The target is a Knr4/Smi1-like domain-containing protein from Chromatium okenii.

Target sequence: MGQRSFKVKASSFIQLQLSVNLPEDYKEFLDTTGYLCFDNISQEIYGYEQGFDIEKLPCVIAATKNNKEDYSLDPTEIVISHANYEDHIIILNTQTSYIFEISLDGYKKKLANSFSDWLSVMLARNEANN

Starting binder: MSVAERVRRAVENEDEDEFAEIVREVLEESGDEADVLRVIVLYMLIGPDAEIPESVAEPFEKRDGKSLRELAAEYFREHREEVLRELR

Folding the sequences together gives this model.
């Protein structure tokens, strides 16, 4: 007799592993795309796919856990990218959906009101640099 | 029927009362909070994004000052492979 497997969504796995409630647009990204790399702007969006080593990039778990203390991240903040500039990283506040660029010296700049808005900008930048 | 299958059916039927009953039965039969946390983790992994019923969550939050989410996350991180294996 065959045993049915349960489908575990990447979003559910990440939410539990990091103890966060993810915004719907980032959950959709995790569950449909998983991870994305932009060659033209040397940028990537951290995420999760089955088989990722959760202790290494580009896993969002690794990105978040490795930076939590140094950047004094709140429990609701996760690291979704590197800004490719010095020590700057890009975070998603999972409670507000806001996207920020932050640095170790306390620099903080709001980049977008949501993951979807930020992703649209990144897609446009990548196309403009084709 | 395994606990994981009962949880799956409760999720498929959108039956929060059945989930709460599963938790109560596991606690009564086992007496071990770890077995209850495993059931909760299973629900969080395969279930809706709805909050855990308050009747299930409240006893945990009163005991340790940690949220149920935090306790479930700790359990999952310690038992990740066992939990995922049960879902395959």
């Amino acid at each position: 007799m065959g045993q049915r497997s349960f489908k575990v969504k990447a979003s559910s796995f990440i939410q539990l592993q990091l103890s966060v409630n993810l915004p719907e647009d980032y959950k959709e990204f995790l569950d449909t795309t998983g991870y994305l790399c932009f060659d033209n702007i040397s940028q990537e969006i951290y995420g999760y796919e089955q088989g990722f080593d959760i202790e290494k990039l580009p896993c969002v778990i690794a990105a978040t856990k490795n930076n939590k203390e140094d950047y004094s991240l709140d429990p609701t903040e996760i690291v979704i990218s590197h800004a490719n500039y010095e020590d700057h990283i890009i975070i998603l506040n999972t409670q507000t959906s806001y996207i920020f660029e932050i640095s170790l010296d306390g620099y903080k700049k709001k980049l977008a009101n949501s993951f979807s808005d930020w992703l649209s900008v990144m897609l446009a930048r990548n196309e403009a640099n084709n | 029927m395994s606990v994981a299958e009962r949880v799956r059916r409760a999720v498929e039927n959108e039956d929060e009362d059945e989930f709460a009953e599963i938790v109560r039965e596991v606690l009564e039969e086992s007496g071990d909070e770890a077995d209850v946390l495993r059931v909760i983790v299973l629900y969080m992994l395969i279930g809706p994004d709805a909050e855990i019923p308050e009747s299930v969550a409240e006893p945990f939050e009163k005991r340790d000052g940690k949220s149920l989410r935090e306790l479930a996350a700790e359990y999952f991180r310690e038992h990740r492979e066992e939990v995922l294996r049960e879902l395959r």

Every structure and binding effect here is a computed prediction, and none is an experimental result.

## Step 1: Positions 76 and 87

We begin with two swaps in the binder's fifth helix, Phe76→Met and Leu87→Glu. Phe76 rests against the target's Phe13 and Leu16, while Leu87 touches target Phe6 and shares a backbone hydrogen bond with it.

The pair is predicted to be strongly deleterious, so we keep the starting binder as our working design. The variant has no reliable bound position. Losing an aromatic ring or putting a charge beside Phe6 could each spoil a hydrophobic contact.

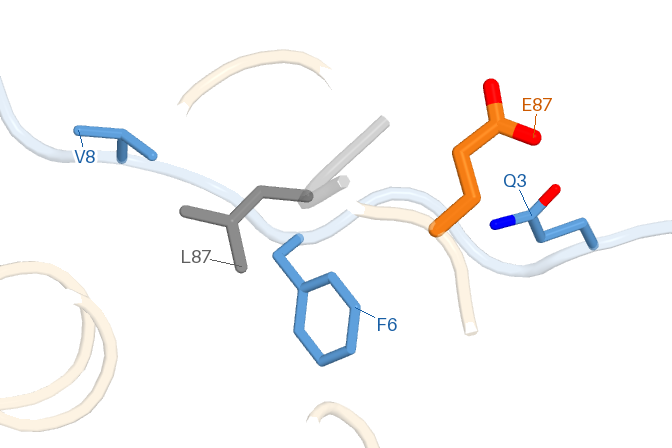
Leu87→Glu, laid onto the earlier design's pose, with the old side chain gray, the new one orange, and target Gln3, Phe6 and Val8 blue. Each close-up shows one of several predicted models, with close polar atoms joined by dashes; the text counts only contacts that most of the models share.

## Step 2: Positions 77 and 86

On the same helix we try Arg77→Asn and Glu86→Tyr. Arg77 lies along target Gln17 and hydrogen-bonds to its backbone; Glu86 only grazes target Phe6.

This step is predicted to be deleterious, and we drop it. The binder can no longer be placed with confidence, possibly because asparagine lacks the reach to replace arginine's hydrogen bond.

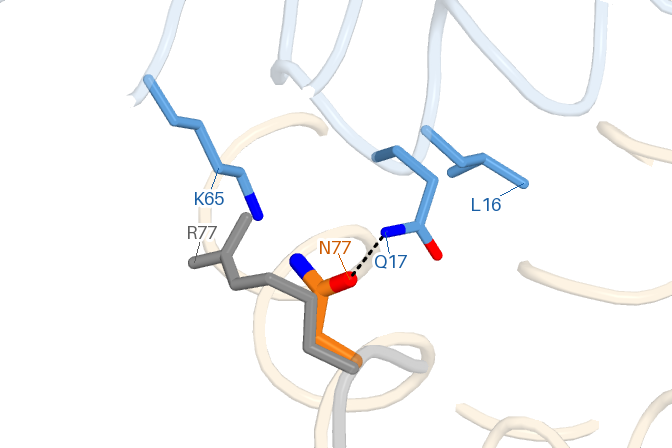
Arg77→Asn beside target Leu16, Gln17 and Lys65.

## Step 3: Positions 45 and 72

Next come Leu45→Ile in helix 3 and Ala72→Gly in helix 5. Leu45 presses on the target's Val8 and Leu16, and Ala72 just brushes that same leucine.

The predicted effect is strongly deleterious, and neither swap stays. No convincing complex emerges. Isoleucine branches closer to the backbone and may fit poorly, while glycine may loosen its helix.

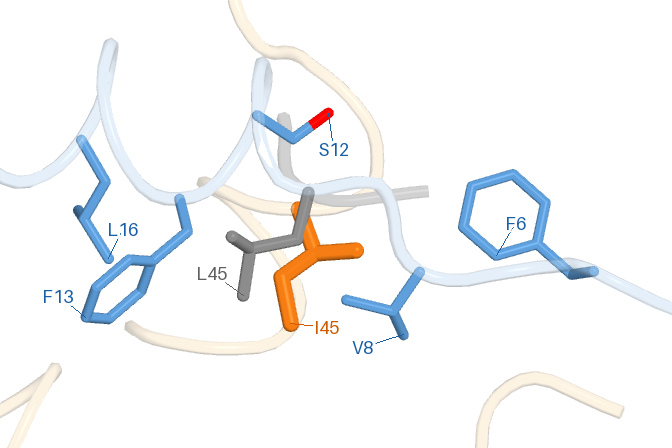
Leu45→Ile among target Phe6, Val8, Ser12, Phe13 and Leu16.

## Step 4: Positions 80 and 84

Now consider Arg80→Met and Leu84→Met, a turn apart on helix 5. Arg80 leans on target Phe13, and Leu84 has only slight contact with target Val8 and Phe13.

Together they are predicted to be strongly beneficial, and both enter the working design. Met80 keeps Phe13 and adds target Ile54, while Met84 merely skims Val8. Elsewhere, binder Pro48, Ala73 and Phe76 pick up target Ser12, Leu16 and Gln17, respectively. A flexible, uncharged chain plausibly suits the greasy Phe13–Ile54 patch better than arginine, though we cannot credit either swap alone.

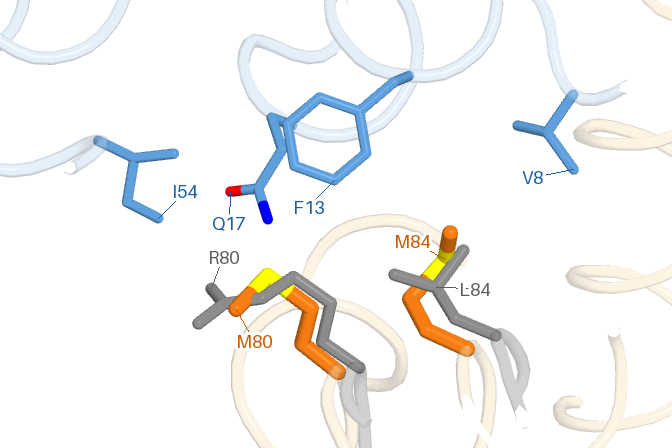
Arg80→Met and Leu84→Met with target Val8, Phe13, Gln17 and Ile54.

## Step 5: Positions 8 and 77

Here the swaps are Arg8→Met and Arg77→Trp. Arg8, in helix 1, sits against target Phe6, and Arg77 still holds the backbone of target Gln17.

We discard this pair, which is predicted to be strongly deleterious. Met8 touches target Arg4, Ser5 and Phe6, and Trp77 reaches target Gln17, Ile54 and Lys65. But arginine's hydrogen bond is gone, and binder Ala73 leaves target Leu16. Perhaps the broader contact cannot repay those losses.

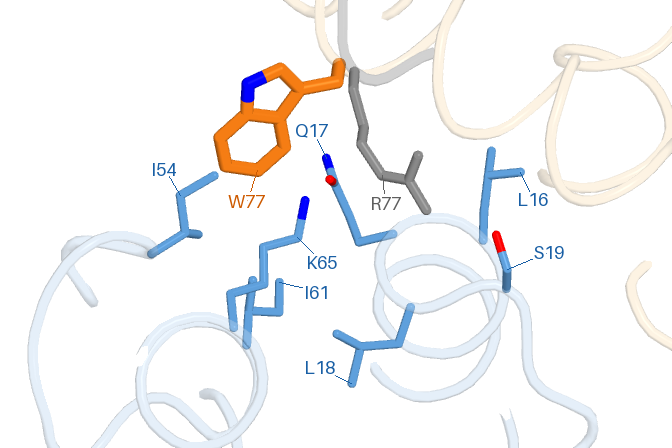
Arg77→Trp with nearby target residues, including Gln17, Ile54 and Lys65.

## Step 6: Positions 41 and 48

What about Val41→Ile and Pro48→Tyr? Val41, in helix 3, meets target Leu16; Pro48, in the following loop, meets target Ser12.

The combination is predicted to be deleterious, so the working design stands. Ile41 hardly reaches Leu16, and Tyr48 finds no lasting partner. Binder Met44, Leu45 and Arg77 gain contacts, but Arg69 loses its hydrogen bond to target Asn21. The larger side chains seem to fit less well, and the loop may miss proline's stiffness.

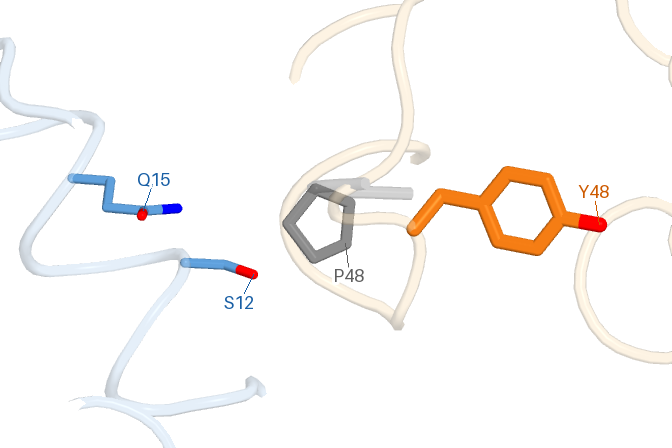
Pro48→Tyr near target Ser12 and Gln15.

## Step 7: Positions 69 and 80

Back on helix 5, we make Arg69→Ile and Met80→Phe. Arg69 contacts target Ser19 and hydrogen-bonds to Asn21, while Met80 spans target Phe13 and Ile54.

This is predicted to be roughly neutral, and we do not adopt it. Ile69 only grazes target Leu16, and Phe80 keeps Phe13 but gives up Ile54. Binder Met44 and Leu45 gain backbone hydrogen bonds as Val41 and Pro48 lose their packing, so gains and losses may simply cancel.

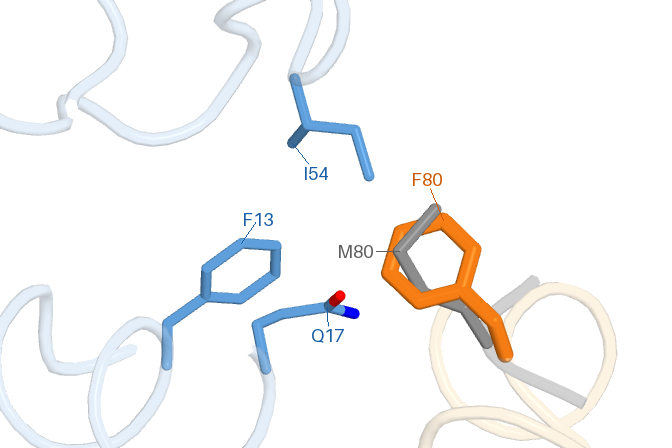
Met80→Phe alongside target Phe13, Gln17 and Ile54.

## Step 8: Positions 4 and 76

Take Ala4→Glu with Phe76→Thr. Ala4, in helix 1, lies against target Phe6, and Phe76 covers target Phe13, Leu16 and Gln17.

A strongly deleterious effect is predicted, and we keep neither swap. With the binder's placement uncertain, we can only infer that threonine is too small to replace the ring, that glutamate is unwelcome beside Phe6, or both.

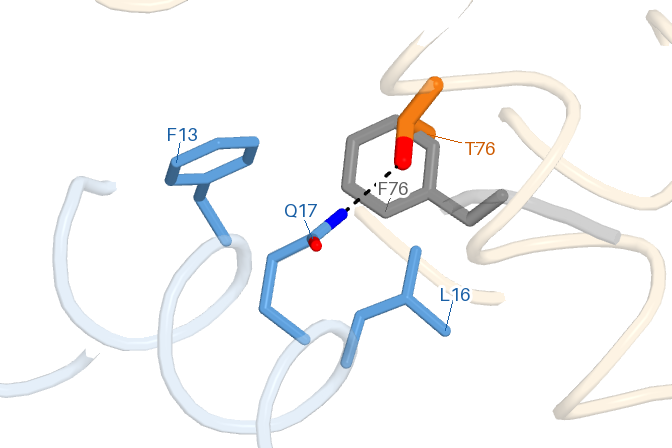
Phe76→Thr with target Phe13, Leu16 and Gln17.

## Step 9: Positions 8 and 21

We turn to Arg8→Tyr and Glu21→Arg. Arg8 rests on target Phe6, whereas Glu21, in helix 2, has no consistent contact with the target.

These swaps are predicted to be beneficial, and they join Met80 and Met84 in the working design. Tyr8 stays on Phe6, and Arg21 remains unengaged. The backbones of binder Met44 and Leu45 now hydrogen-bond to target Ser12 and Lys9, respectively, although binder Val41 and Pro48 lose packing and Arg77 releases the backbone of target Gln17.

Tyrosine may offer Phe6 an aromatic partner, and it removes a positive charge that lies near target Arg4 in the starting complex. Still, an indirect contribution from Arg21 remains possible.

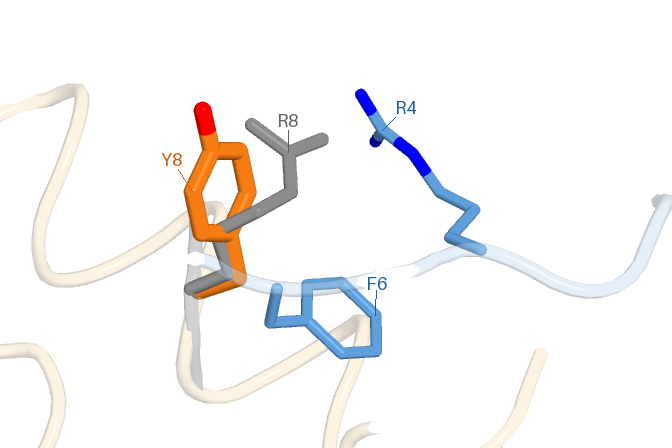
Arg8→Tyr beside target Arg4 and Phe6, with the old binder laid onto the new pose.

## Step 10: Positions 46 and 76

This step combines Ile46→Leu with Phe76→Arg. Ile46, in helix 3, lightly touches target Lys7, Val8 and Lys9, and Phe76 sits on target Phe13, Leu16 and Gln17.

The change is predicted to be strongly deleterious and goes no further. We get no trustworthy bound arrangement. A charge on that largely hydrophobic surface is the likelier cause, although it is not tested alone.

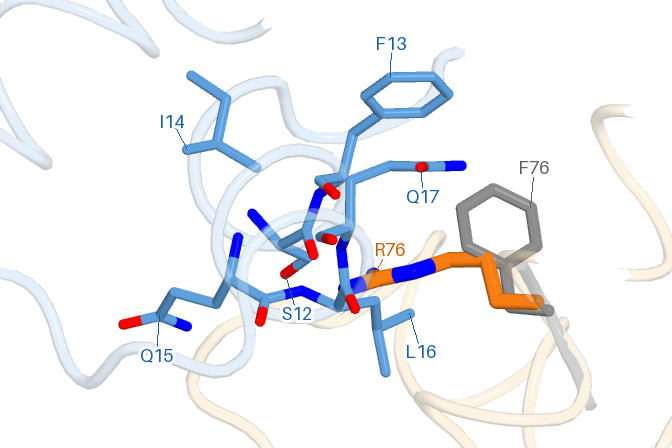
Phe76→Arg, laid onto the earlier design's pose, with target residues Ser12 through Gln17.

## Step 11: Positions 76 and 84

Now we try Phe76→Tyr and Met84→Glu. Phe76 has the same partners, and in the current working design Met84 nestles against target Val8, Phe13 and Gln50.

The prediction is strongly deleterious, so both are set aside. Again the docking is unreliable. Burying either tyrosine's hydroxyl or glutamate's charge near Phe13 could be costly, and we cannot separate the two.

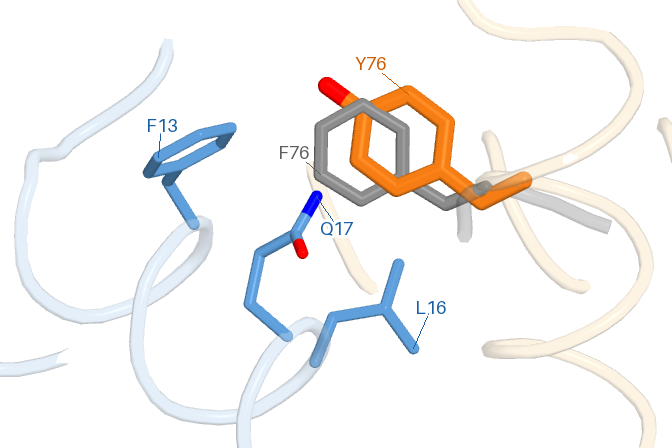
Phe76→Tyr near target Phe13, Leu16 and Gln17.

## Step 12: Positions 4 and 76 revisited

Suppose we make Ala4→Met and Phe76→Ser. Ala4 touches target Phe6, and Phe76 lies across target Phe13, Leu16 and Gln17.

That is predicted to be strongly deleterious, leaving the working design unchanged. Met4 still touches Phe6. Ser76 makes a backbone hydrogen bond with Gln17 but none of the ring's packing, and binder Met80 trades target Ile54 for Gln17. Lost hydrophobic cover is the most plausible explanation, though Met4 may share the blame.

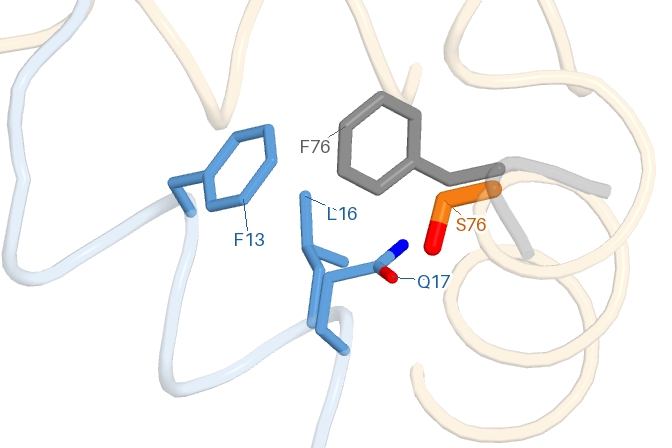
Phe76→Ser facing target Phe13, Leu16 and Gln17.

## Step 13: Positions 46 and 88

Our next swaps are Ile46→Asp and Arg88→Thr. Ile46 skims target Lys7 through Lys9, and Arg88, at the binder's tail, brushes target Arg4 and Ser5.

They are predicted to be strongly deleterious, and we leave them behind. Asp46 forms a salt bridge with target Arg4, while Thr88 makes no stable contact. Meanwhile binder Met44 and Leu45 lose their backbone hydrogen bonds, and Ala4 leaves target Phe6. The salt bridge may come at the price of a better overall alignment.

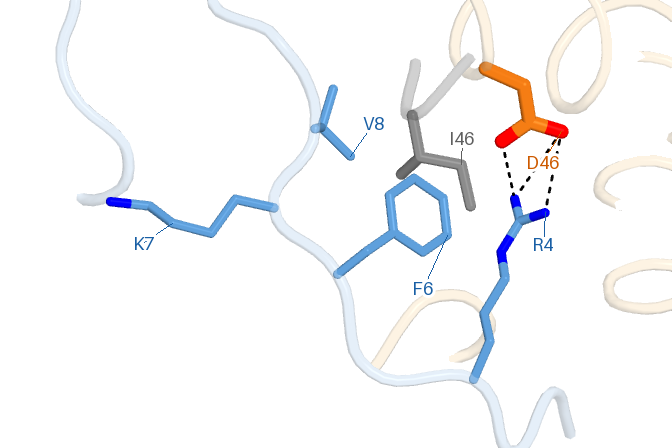
Ile46→Asp with target Arg4, Phe6, Lys7 and Val8.

## Step 14: Positions 4 and 77

Here we pair Ala4→Phe with Arg77→Lys. Ala4 contacts target Phe6. Arg77 now lies along target Gln17 and hydrogen-bonds to Ser19 and the backbone of Leu16.

The result is predicted to be deleterious, so alanine and arginine stay. Phe4 retains Phe6, and Lys77 retains Gln17 and Ser19 but misses the bond to Leu16. Binder Gly47 also loses a backbone hydrogen bond with target Lys9. Lysine may be unable to bridge partners as arginine's forked tip does, or the bulkier Phe4 may nudge the binder.

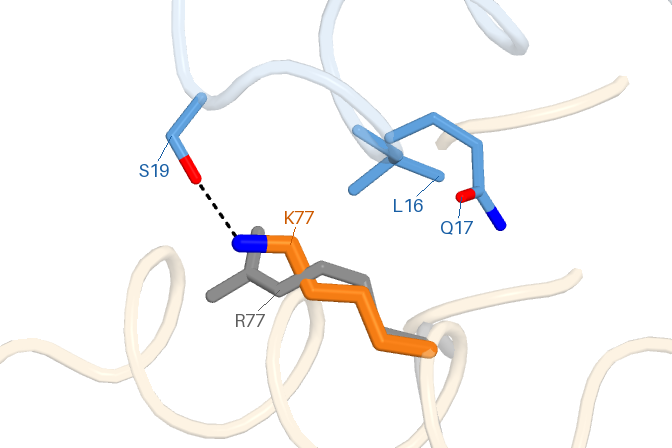
Arg77→Lys next to target Leu16, Gln17 and Ser19.

## Step 15: Positions 4 and 8

Ala4→Glu and Tyr8→Ile both fall in helix 1, where the old residues each touch target Phe6.

Predicted to be strongly deleterious, the pair is not retained. Glu4 has no steady partner and Ile8 meets target Arg4, so neither packs against Phe6. Despite new hydrogen bonds from binder Arg69 and Arg77, the backbone bonds at Met44, Leu45 and Gly47 disappear. Holding Phe6 may help keep that stretch aligned.

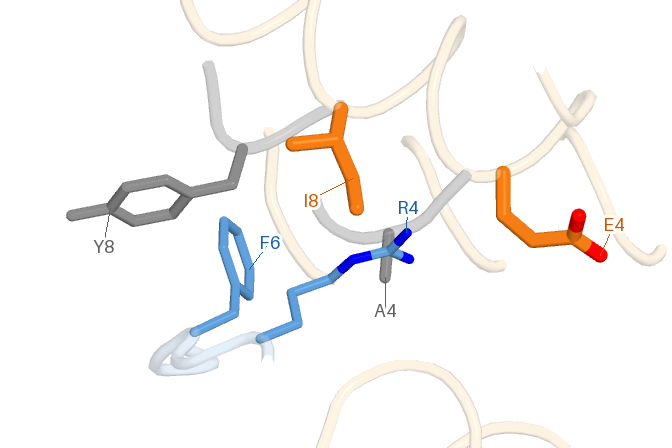
Tyr8→Ile and Ala4→Glu beside target Arg4 and Phe6.

## Step 16: Positions 71 and 84

Consider Leu71→Glu and Met84→Arg, both in helix 5. Leu71 makes no regular contact with the target, while Met84 meets target Val8, Phe13 and Gln50.

This pair is predicted to be strongly deleterious, and the working design holds. No dependable binding position is found. Arginine probably suits Val8 and Phe13 poorly, and Glu71 could unsettle the binder's own fold.

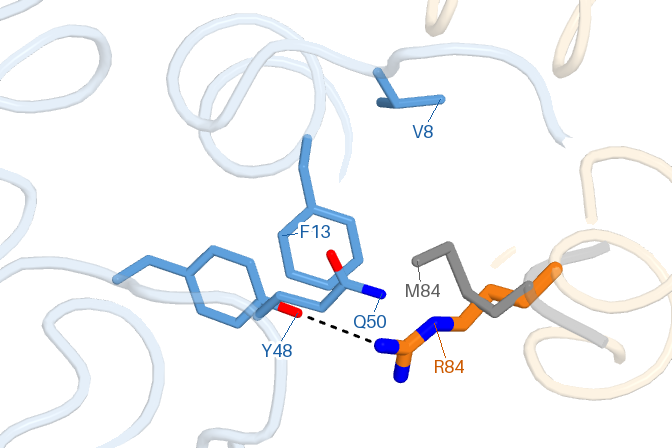
Met84→Arg among target Val8, Phe13, Tyr48 and Gln50.

## What the target wants

The best design overall comes from step 9 and carries Arg8→Tyr, Glu21→Arg, Arg80→Met and Leu84→Met. Together these are predicted to be strongly beneficial relative to the start, and the interface is modelled with confidence.

Final binder: MSVAERVYRAVENEDEDEFARIVREVLEESGDEADVLRVIVLYMLIGPDAEIPESVAEPFEKRDGKSLRELAAEYFREHMEEVMRELR

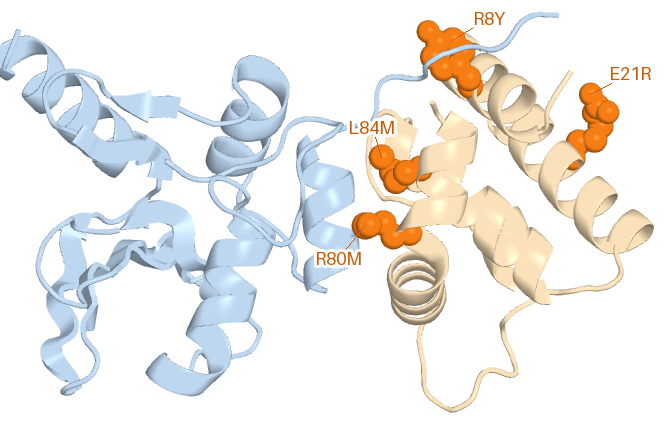
The whole final complex, with the target pale blue, the binder pale orange and side chains that differ from the start as orange spheres.

So what do the predictions favor? Our swaps all come in pairs, so preferences at single positions are inferences. The clearest is hydrophobic cover over target Val8, Phe13 and Leu16, supplied by phenylalanine at binder position 76, leucine at 45, and methionines at 80 and 84. Phenylalanine may also be tolerated at 80. Around target Phe6, they favor a small alanine at binder position 4, an aromatic tyrosine at 8 and leucine at 87.

They also favor hydrogen bonds around that core: from the backbones of binder Met44, Leu45, Gly47 and Pro48 to target Ser12 or Lys9, from binder Leu87 to the target's Phe6 backbone, and from a long arginine at binder position 77 to target Leu16 and Ser19.

The predictions argue against replacing binder Phe76 or Arg77, and against putting charges at binder positions 4, 46, 76, 84 or 87. Even a new salt bridge or a broader contact appears to be a poor trade when it costs the existing packing and hydrogen bonds.